# Nanobody side chains at the surface of a YopX domain protein

The target was a YopX protein domain-containing protein from Bacillus.

Target sequence: MREVEIKFRGKPIEDYGDTKWFYGNAVINYEDKLAYIEAVGQGFVLVEWETIGQFTGFTDSYSNESYEGDIVEYGGWFYIIKWDEEETGFYMHDKNNYEDDHLRMIDISVGEIMDNIYDNQNLIK

Starting nanobody, numbered sequentially along its chain: QVQLQESGGGLVQPGGSLRLSCAASGSISDAYLVGWYRQPPGKQREWVATIFNSGNIYYADSVKGRFAISRDNAKNTVYLQMNDLKPEDTAVYYCNALEGDDQSWGQGTQVTVSS

Computed backbone of the complex, before any changes:
Amino acid sequence: MREVEIKFRGKPIEDYGDTKWFYGNAVINYEDKLAYIEAVGQGFVLVEWETIGQFTGFTDSYSNESYEGDIVEYGGWFYIIKWDEEETGFYMHDKNNYEDDHLRMIDISVGEIMDNIYDNQNLIK
Amino acid sequence: QVQLQESGGGLVQPGGSLRLSCAASGSISDAYLVGWYRQPPGKQREWVATIFNSGNIYYADSVKGRFAISRDNAKNTVYLQMNDLKPEDTAVYYCNALEGDDQSWGQGTQVTVSS
Repeated sequence: MREVEIKFRGKPIEDYGDTKWFYGNAVINYEDKLAYIEAVGQGFVLVEWETIGQFTGFTDSYSNESYEGDIVEYGGWFYIIKWDEEETGFYMHDKNNYEDDHLRMIDISVGEIMDNIYDNQNLIK
Repeated sequence: QVQLQESGGGLVQPGGSLRLSCAASGSISDAYLVGWYRQPPGKQREWVATIFNSGNIYYADSVKGRFAISRDNAKNTVYLQMNDLKPEDTAVYYCNALEGDDQSWGQGTQVTVSS
């Protein structure tokens, strides 16, 4: 068995007050584009399909777990965690006009997770 | 990609204040984040402050408590209010936006703090 924990996050479709993300096991129906996160004490929480993200297996400099779509600060620069289809792995994406300097996930150990690409998207109910 | 234009730079005495503006040609609200960087004379560009579209705000340690970043989506502009300016704040200040997979940079505005 792999040493790396297999788990996911997602943003709930329903309002759970101060809880904006759920973390845990995922149940995914690709045909109907339905996704649930199994949350302790809540059961299966229906989440927004586009926000489902996998734990990358890496933590930042503050031991925070990183997920697909996280925005990571490293050396004053900001990177998006993405999946590389060709290399079949997560990486820290940098596409700046100055220099195209993608980072490997291991570099997150001296970086800091600051935000993610999803937390500003849906204000329309 | 948005196009960015900085303004508001100038010459100021130590302890003074300036407000920089970063005006965007496209919708600034489509960017995941907008930030300010600066390049002191003879040094590499360094991060100053960032505002995320989520509303989260972060500052470099050297400017915490003195600088404030803010956003006005109606004016499509991000501001950097700089207070208690010091000679070491002298630099060309650049704004930067991350949208989709790409970053955009402005042309820069000079800030000079002369003792």

Every structure and outcome here was computed rather than measured, with each effect judged by how a modelled interface scored.

## 1. S29→N + D102→E

The candidate carrying S29→N + D102→E was predicted to bind more tightly than the starting nanobody and became the running best. In CDR3, D102 had only grazed target K95, whereas glutamate, one methylene longer, lay against target K95 and N96. Position 29, in CDR1, made no lasting contact as either serine or asparagine. The added reach of E102 was the visible change, but the pairing prevented crediting either swap alone.

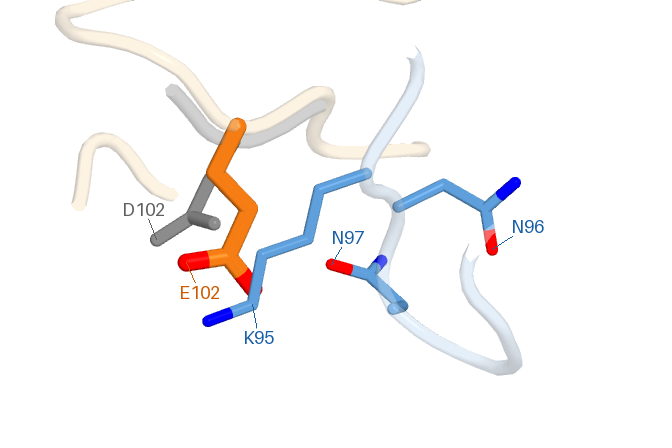
Binder D102→E beside target K95, N96 and N97, with the old side chain gray, the new one orange and the target's residues blue. Each close-up shows one of several predicted models, with close polar atoms joined by dashes; a bond that most other predictions lack is treated as absent in the text.

## 2. S54→D + E102→L

With S54→D + E102→L, predicted affinity decreased sharply, and neither swap was kept. In the running best, S54 of CDR2 hydrogen-bonded to target D115, rested against D119 and bonded through its backbone to Q121. The candidate could not be placed reliably on the target. A carboxylate beside two aspartates would plausibly be repelled, although putting leucine next to the polar target residues K95 and N96 may also have cost something.

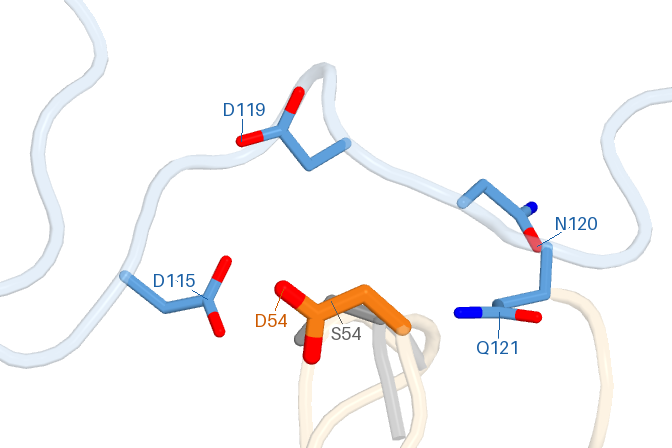
Binder S54→D, laid onto the earlier design's pose, near target D115, D119, N120 and Q121.

## 3. N29→Y + L33→I

The pair N29→Y + L33→I was far inferior to the running best by the score. L33 of CDR1 had leaned on target F78, while binder N29 had no regular partner. Isoleucine branches closer to the backbone than leucine and might have met the ring less well, but without a trustworthy model of the complex, neither swap could be singled out.

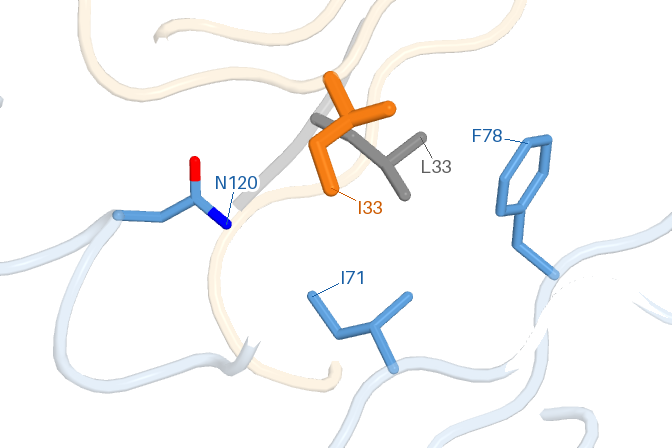
Binder L33→I with target I71, F78 and N120.

## 4. S54→N

On its own, S54→N was predicted to be very harmful. Serine's hydroxyl had bonded to target D115, and with asparagine no dependable binding mode emerged. Since asparagine is neutral and can also donate hydrogen bonds, charge repulsion could not be the whole story at this position. The site more likely required serine's small size and short reach.

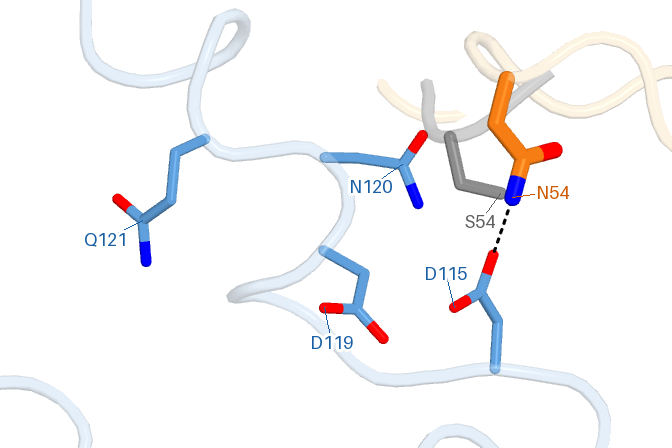
Binder S54→N among target D115, D119, N120 and Q121.

## 5. N29→S

The reversion N29→S was predicted to bind much more weakly than the running best, so asparagine stayed. N29 had shown no persistent contact, yet without it the nanobody's placement became uncertain, a result the contacts did not explain. This candidate differed from the start only by E102, which suggested that glutamate alone had not produced the first gain.

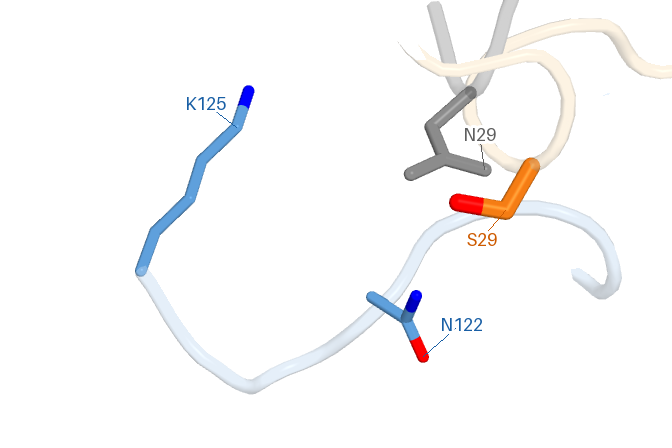
Binder N29→S with target N122 and K125.

## 6. N29→W + N53→L

Predicted affinity fell steeply with N29→W + N53→L. Binder N29 had lacked a stable partner, and N53 of CDR2 had brushed target D119, N120 and Q121. No well-defined complex was obtained after the swaps. Two hydrophobic groups may have suited this polar stretch poorly, though the loss with serine at position 29 pointed to something more particular about asparagine there.

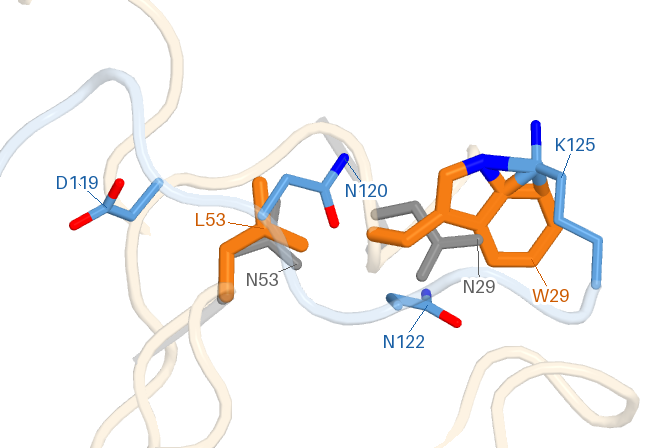
Binder N53→L and N29→W near target D119, N120, N122 and K125.

## 7. Y32→K + G100→R

Together, Y32→K + G100→R were predicted to be strongly harmful. Y32 of CDR1 had covered target I80 and I117, and G100 of CDR3 had just reached I80. The new contacts could not be established. Lysine probably made a poor substitute for a broad ring over two isoleucines, and arginine added bulk and charge where the loop had carried no side chain.

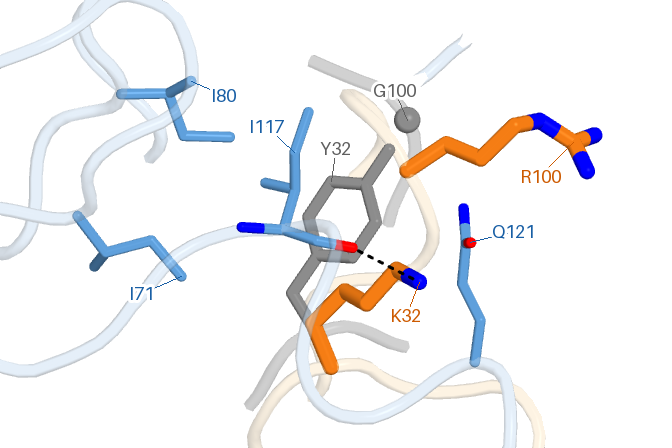
Binder Y32→K and G100→R with target I71, I80, I117 and Q121.

## 8. L33→I + T50→W

By the score, L33→I + T50→W was markedly inferior to the running best. Both L33 and the CDR2 residue T50 had pressed against target F78, and the candidate found no convincing fit. Binder W47 and F52 already bordered that ring, so another tryptophan may have overcrowded it. Isoleucine, again tested with a partner swap, could also have been responsible.

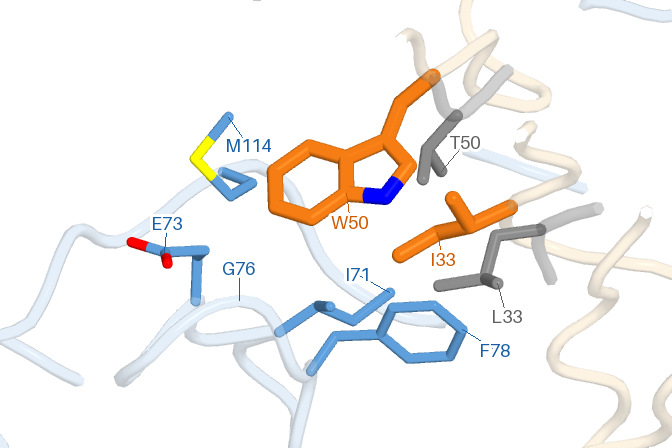
Binder T50→W and L33→I around target F78, with I71, E73, G76 and M114.

## 9. L33→Y + S54→I

A candidate with L33→Y + S54→I was predicted to bind far more weakly and was set aside. Its orientation was unresolved, leaving open whether tyrosine could inherit leucine's contact with target F78. Isoleucine removed the hydroxyl that had bonded to target D115 and brought a branched hydrocarbon to an acidic site. Given the result for S54→N, position 54 was the likelier cause.

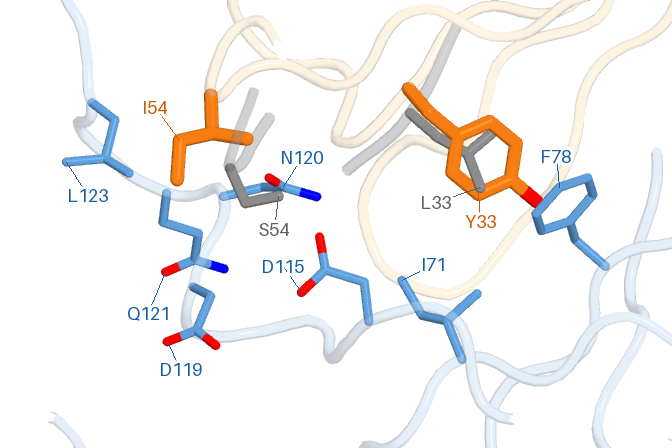
Binder S54→I and L33→Y with target residues including I71, F78, D115 and D119.

## 10. Y32→R + L98→F

The swaps Y32→R + L98→F brought a large decrease in predicted affinity. Y32 had lain over target I80 and I117, with L98 of CDR3 also next to I80, and no credible arrangement replaced those contacts. Arginine, like lysine before it, may have been ill suited to this nonpolar patch. A rigid phenyl ring at binder position 98 might equally have been hard to accommodate.

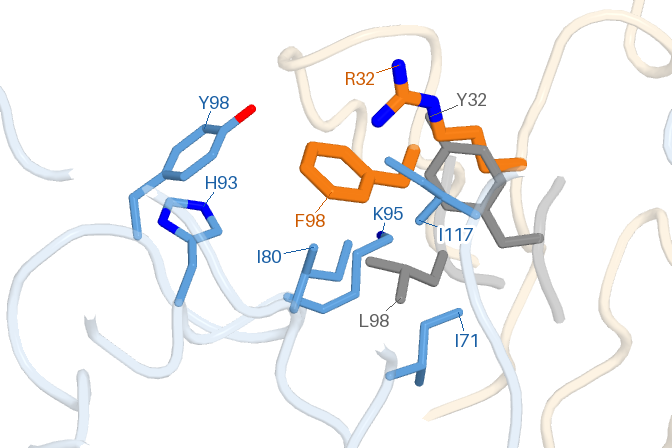
Binder Y32→R and L98→F with target I71, I80, H93, K95, Y98 and I117.

## 11. S54→K + Y58→L

Combining S54→K + Y58→L was predicted to be severely harmful. Y58 of CDR2 had both rested on target M114 and hydrogen-bonded to its backbone, a double role that leucine cannot fill. Lysine at 54 offered a charge complementary to target D115 and D119, but was perhaps too long for serine's place. The modelled complex was too uncertain to separate these effects.

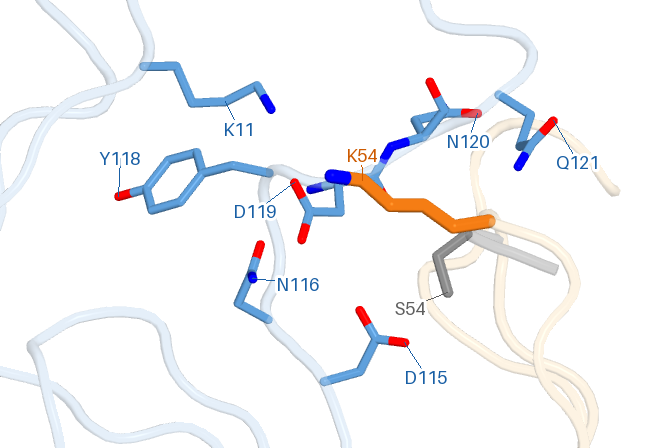
Binder S54→K, laid onto the earlier design's pose, near target residues including D115, D119 and Q121.

## 12. F52→K + S104→P

Much weaker binding was predicted for F52→K + S104→P, and the first candidate remained the running best. F52 of CDR2 had spanned target I71, F78, M114 and D115, whereas S104 of CDR3 had only skimmed target N97. Losing a central aromatic ring was a plausible reason why the nanobody no longer settled into a clear position, although proline could also have distorted the end of CDR3.

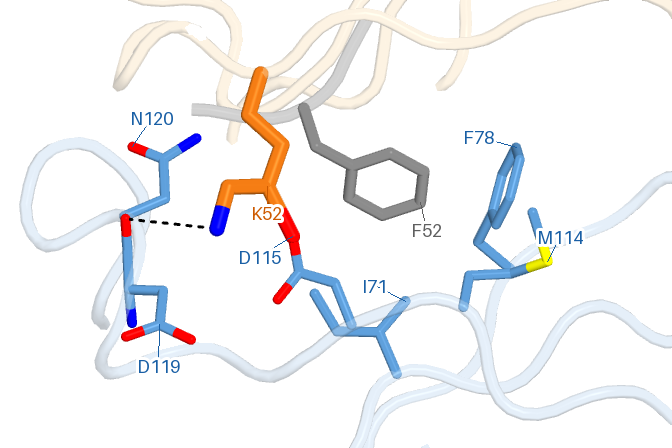
Binder F52→K with target I71, F78, M114, D115, D119 and N120.

## 13. L33→Y + N53→G

With L33→Y + N53→G, predicted affinity increased, and both swaps entered the running best. Y33 lay against target F78 as leucine had. G53 replaced asparagine's glancing contacts with a backbone-to-backbone hydrogen bond to target Q121. Binder S54 gained a similar bond to target D119, and binder N29 now touched target N122 and made a backbone hydrogen bond with N120. In exchange, binder D101 stopped packing against target H93, and binder Q103 lost bonds to the backbone of target F78 and N97.

Glycine may have let CDR2 settle closer to the target loop, but neither swap was tested alone. The acceptance of Y33 here strengthened the suspicion that S54→I had undermined candidate 9.

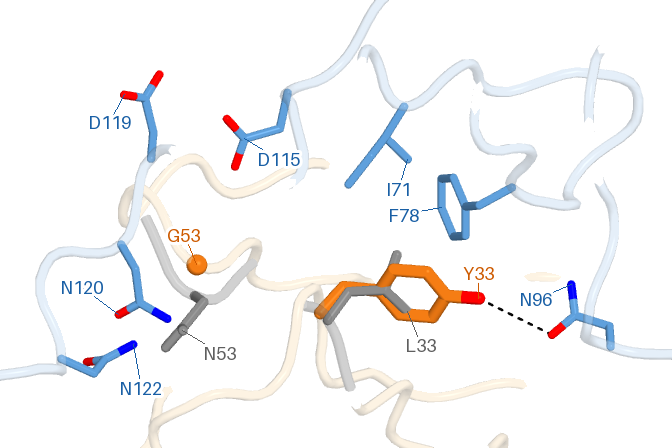
Binder N53→G and L33→Y with target residues including F78, D115, D119, N120 and N122.

## 14. L98→M

The single swap L98→M was predicted to be helpful and was carried forward. In the running best, leucine had made only marginal contact with target I80 and K95, whereas methionine packed against I80. Its longer, unbranched and flexible chain probably reached that surface more easily. Nearby, the framework residue W105 gained a hydrogen bond to target N96, while binder Q103 ceased to rest on it.

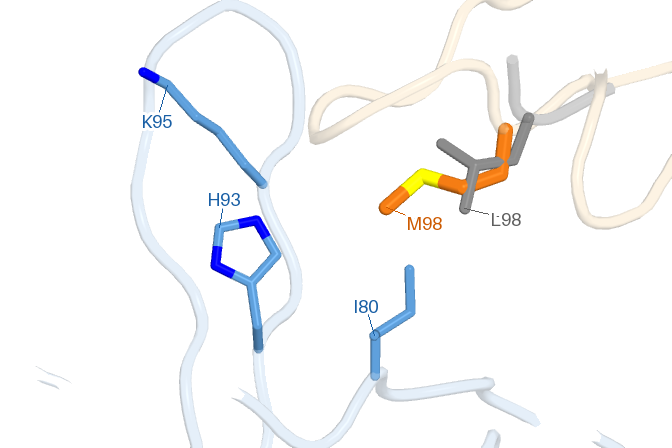
Binder L98→M beside target I80, H93 and K95.

## 15. S54→L

The S54→L candidate was far inferior by the score to the new running best. Serine had bonded to target D115 through its side chain and to D119 through its backbone, and leucine left no reliable complex to inspect. Larger and unable to form the side-chain bond, it reinforced the inference that this acidic site favored a small hydrogen-bond donor.

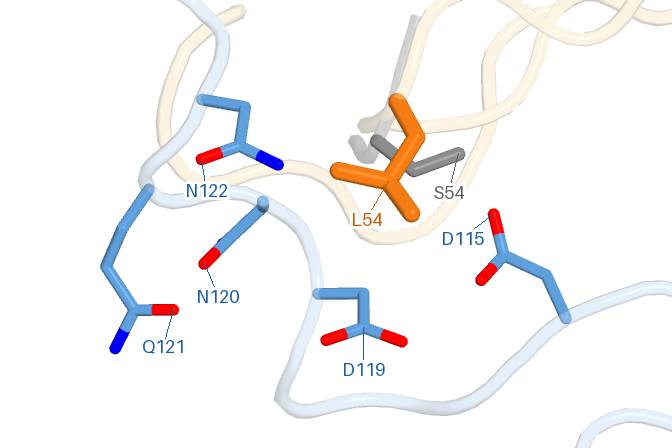
Binder S54→L among target D115, D119, N120, Q121 and N122.

## 16. G53→N + D101→H

Predicted affinity decreased greatly with G53→N + D101→H, and both swaps were discarded. In CDR3, H101 kept the backbone hydrogen bond with target H93 and lay against I80 and K82, but aspartate's salt bridge to K82 was gone. N53 retained the backbone bond to target Q121, so that bond did not require glycine.

Elsewhere, binder N29 lost its contacts with target N120 and N122, and binder W105 its bond to N96. New packing of binder Y33 on target I71 and binder Q103 on target N96 did not compensate. The missing charge pair, the restored bulk at position 53, or both could have caused the decline.

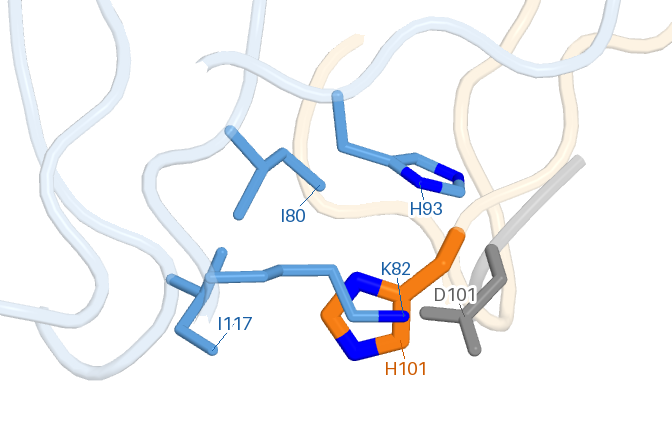
Binder D101→H with target I80, K82, H93 and I117.

## What the target favors in a binder

The best design overall was candidate 14, carrying S29→N + L33→Y + N53→G + L98→M + D102→E. It was predicted to bind far more tightly than the start, with a confidently modelled interface.

Final sequence: QVQLQESGGGLVQPGGSLRLSCAASGSINDAYYVGWYRQPPGKQREWVATIFGSGNIYYADSVKGRFAISRDNAKNTVYLQMNDLKPEDTAVYYCNAMEGDEQSWGQGTQVTVSS

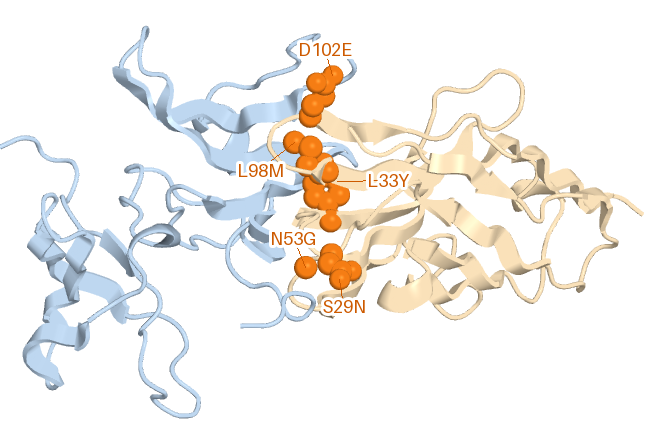
The final complex, with the target pale blue, the binder pale orange and the side chains that differ from the start as orange spheres.

The predictions favored aromatic and other nonpolar groups over the target's hydrophobic strands. Binder Y33, W47, T50 and F52 surrounded target F78, while binder Y32 and the flexible M98 covered target I80. Framework Y37 and W105 met target W77, and binder Y58 held target M114. The framework positions were never varied, so their importance was inferred from contacts alone.

Around this core, the favored design used closely fitted polar groups. Binder S54 and N56 bonded to target D115, and the backbone of G53 met target Q121. In CDR3, the acidic D101 paired with target K82, and E102 and Q103 engaged target K95, with Q103 also bonding to target D94. Asparagine was preferred at binder position 29 even before it showed a contact.

The clearest changes to avoid, each isolated by a single swap, were enlarging S54 and returning N29 to serine. With less certainty, because the swaps came in pairs, the predictions also disfavored positive charges in place of Y32 or F52, a bulky ring at position 50, and loss of the carboxylate at 101.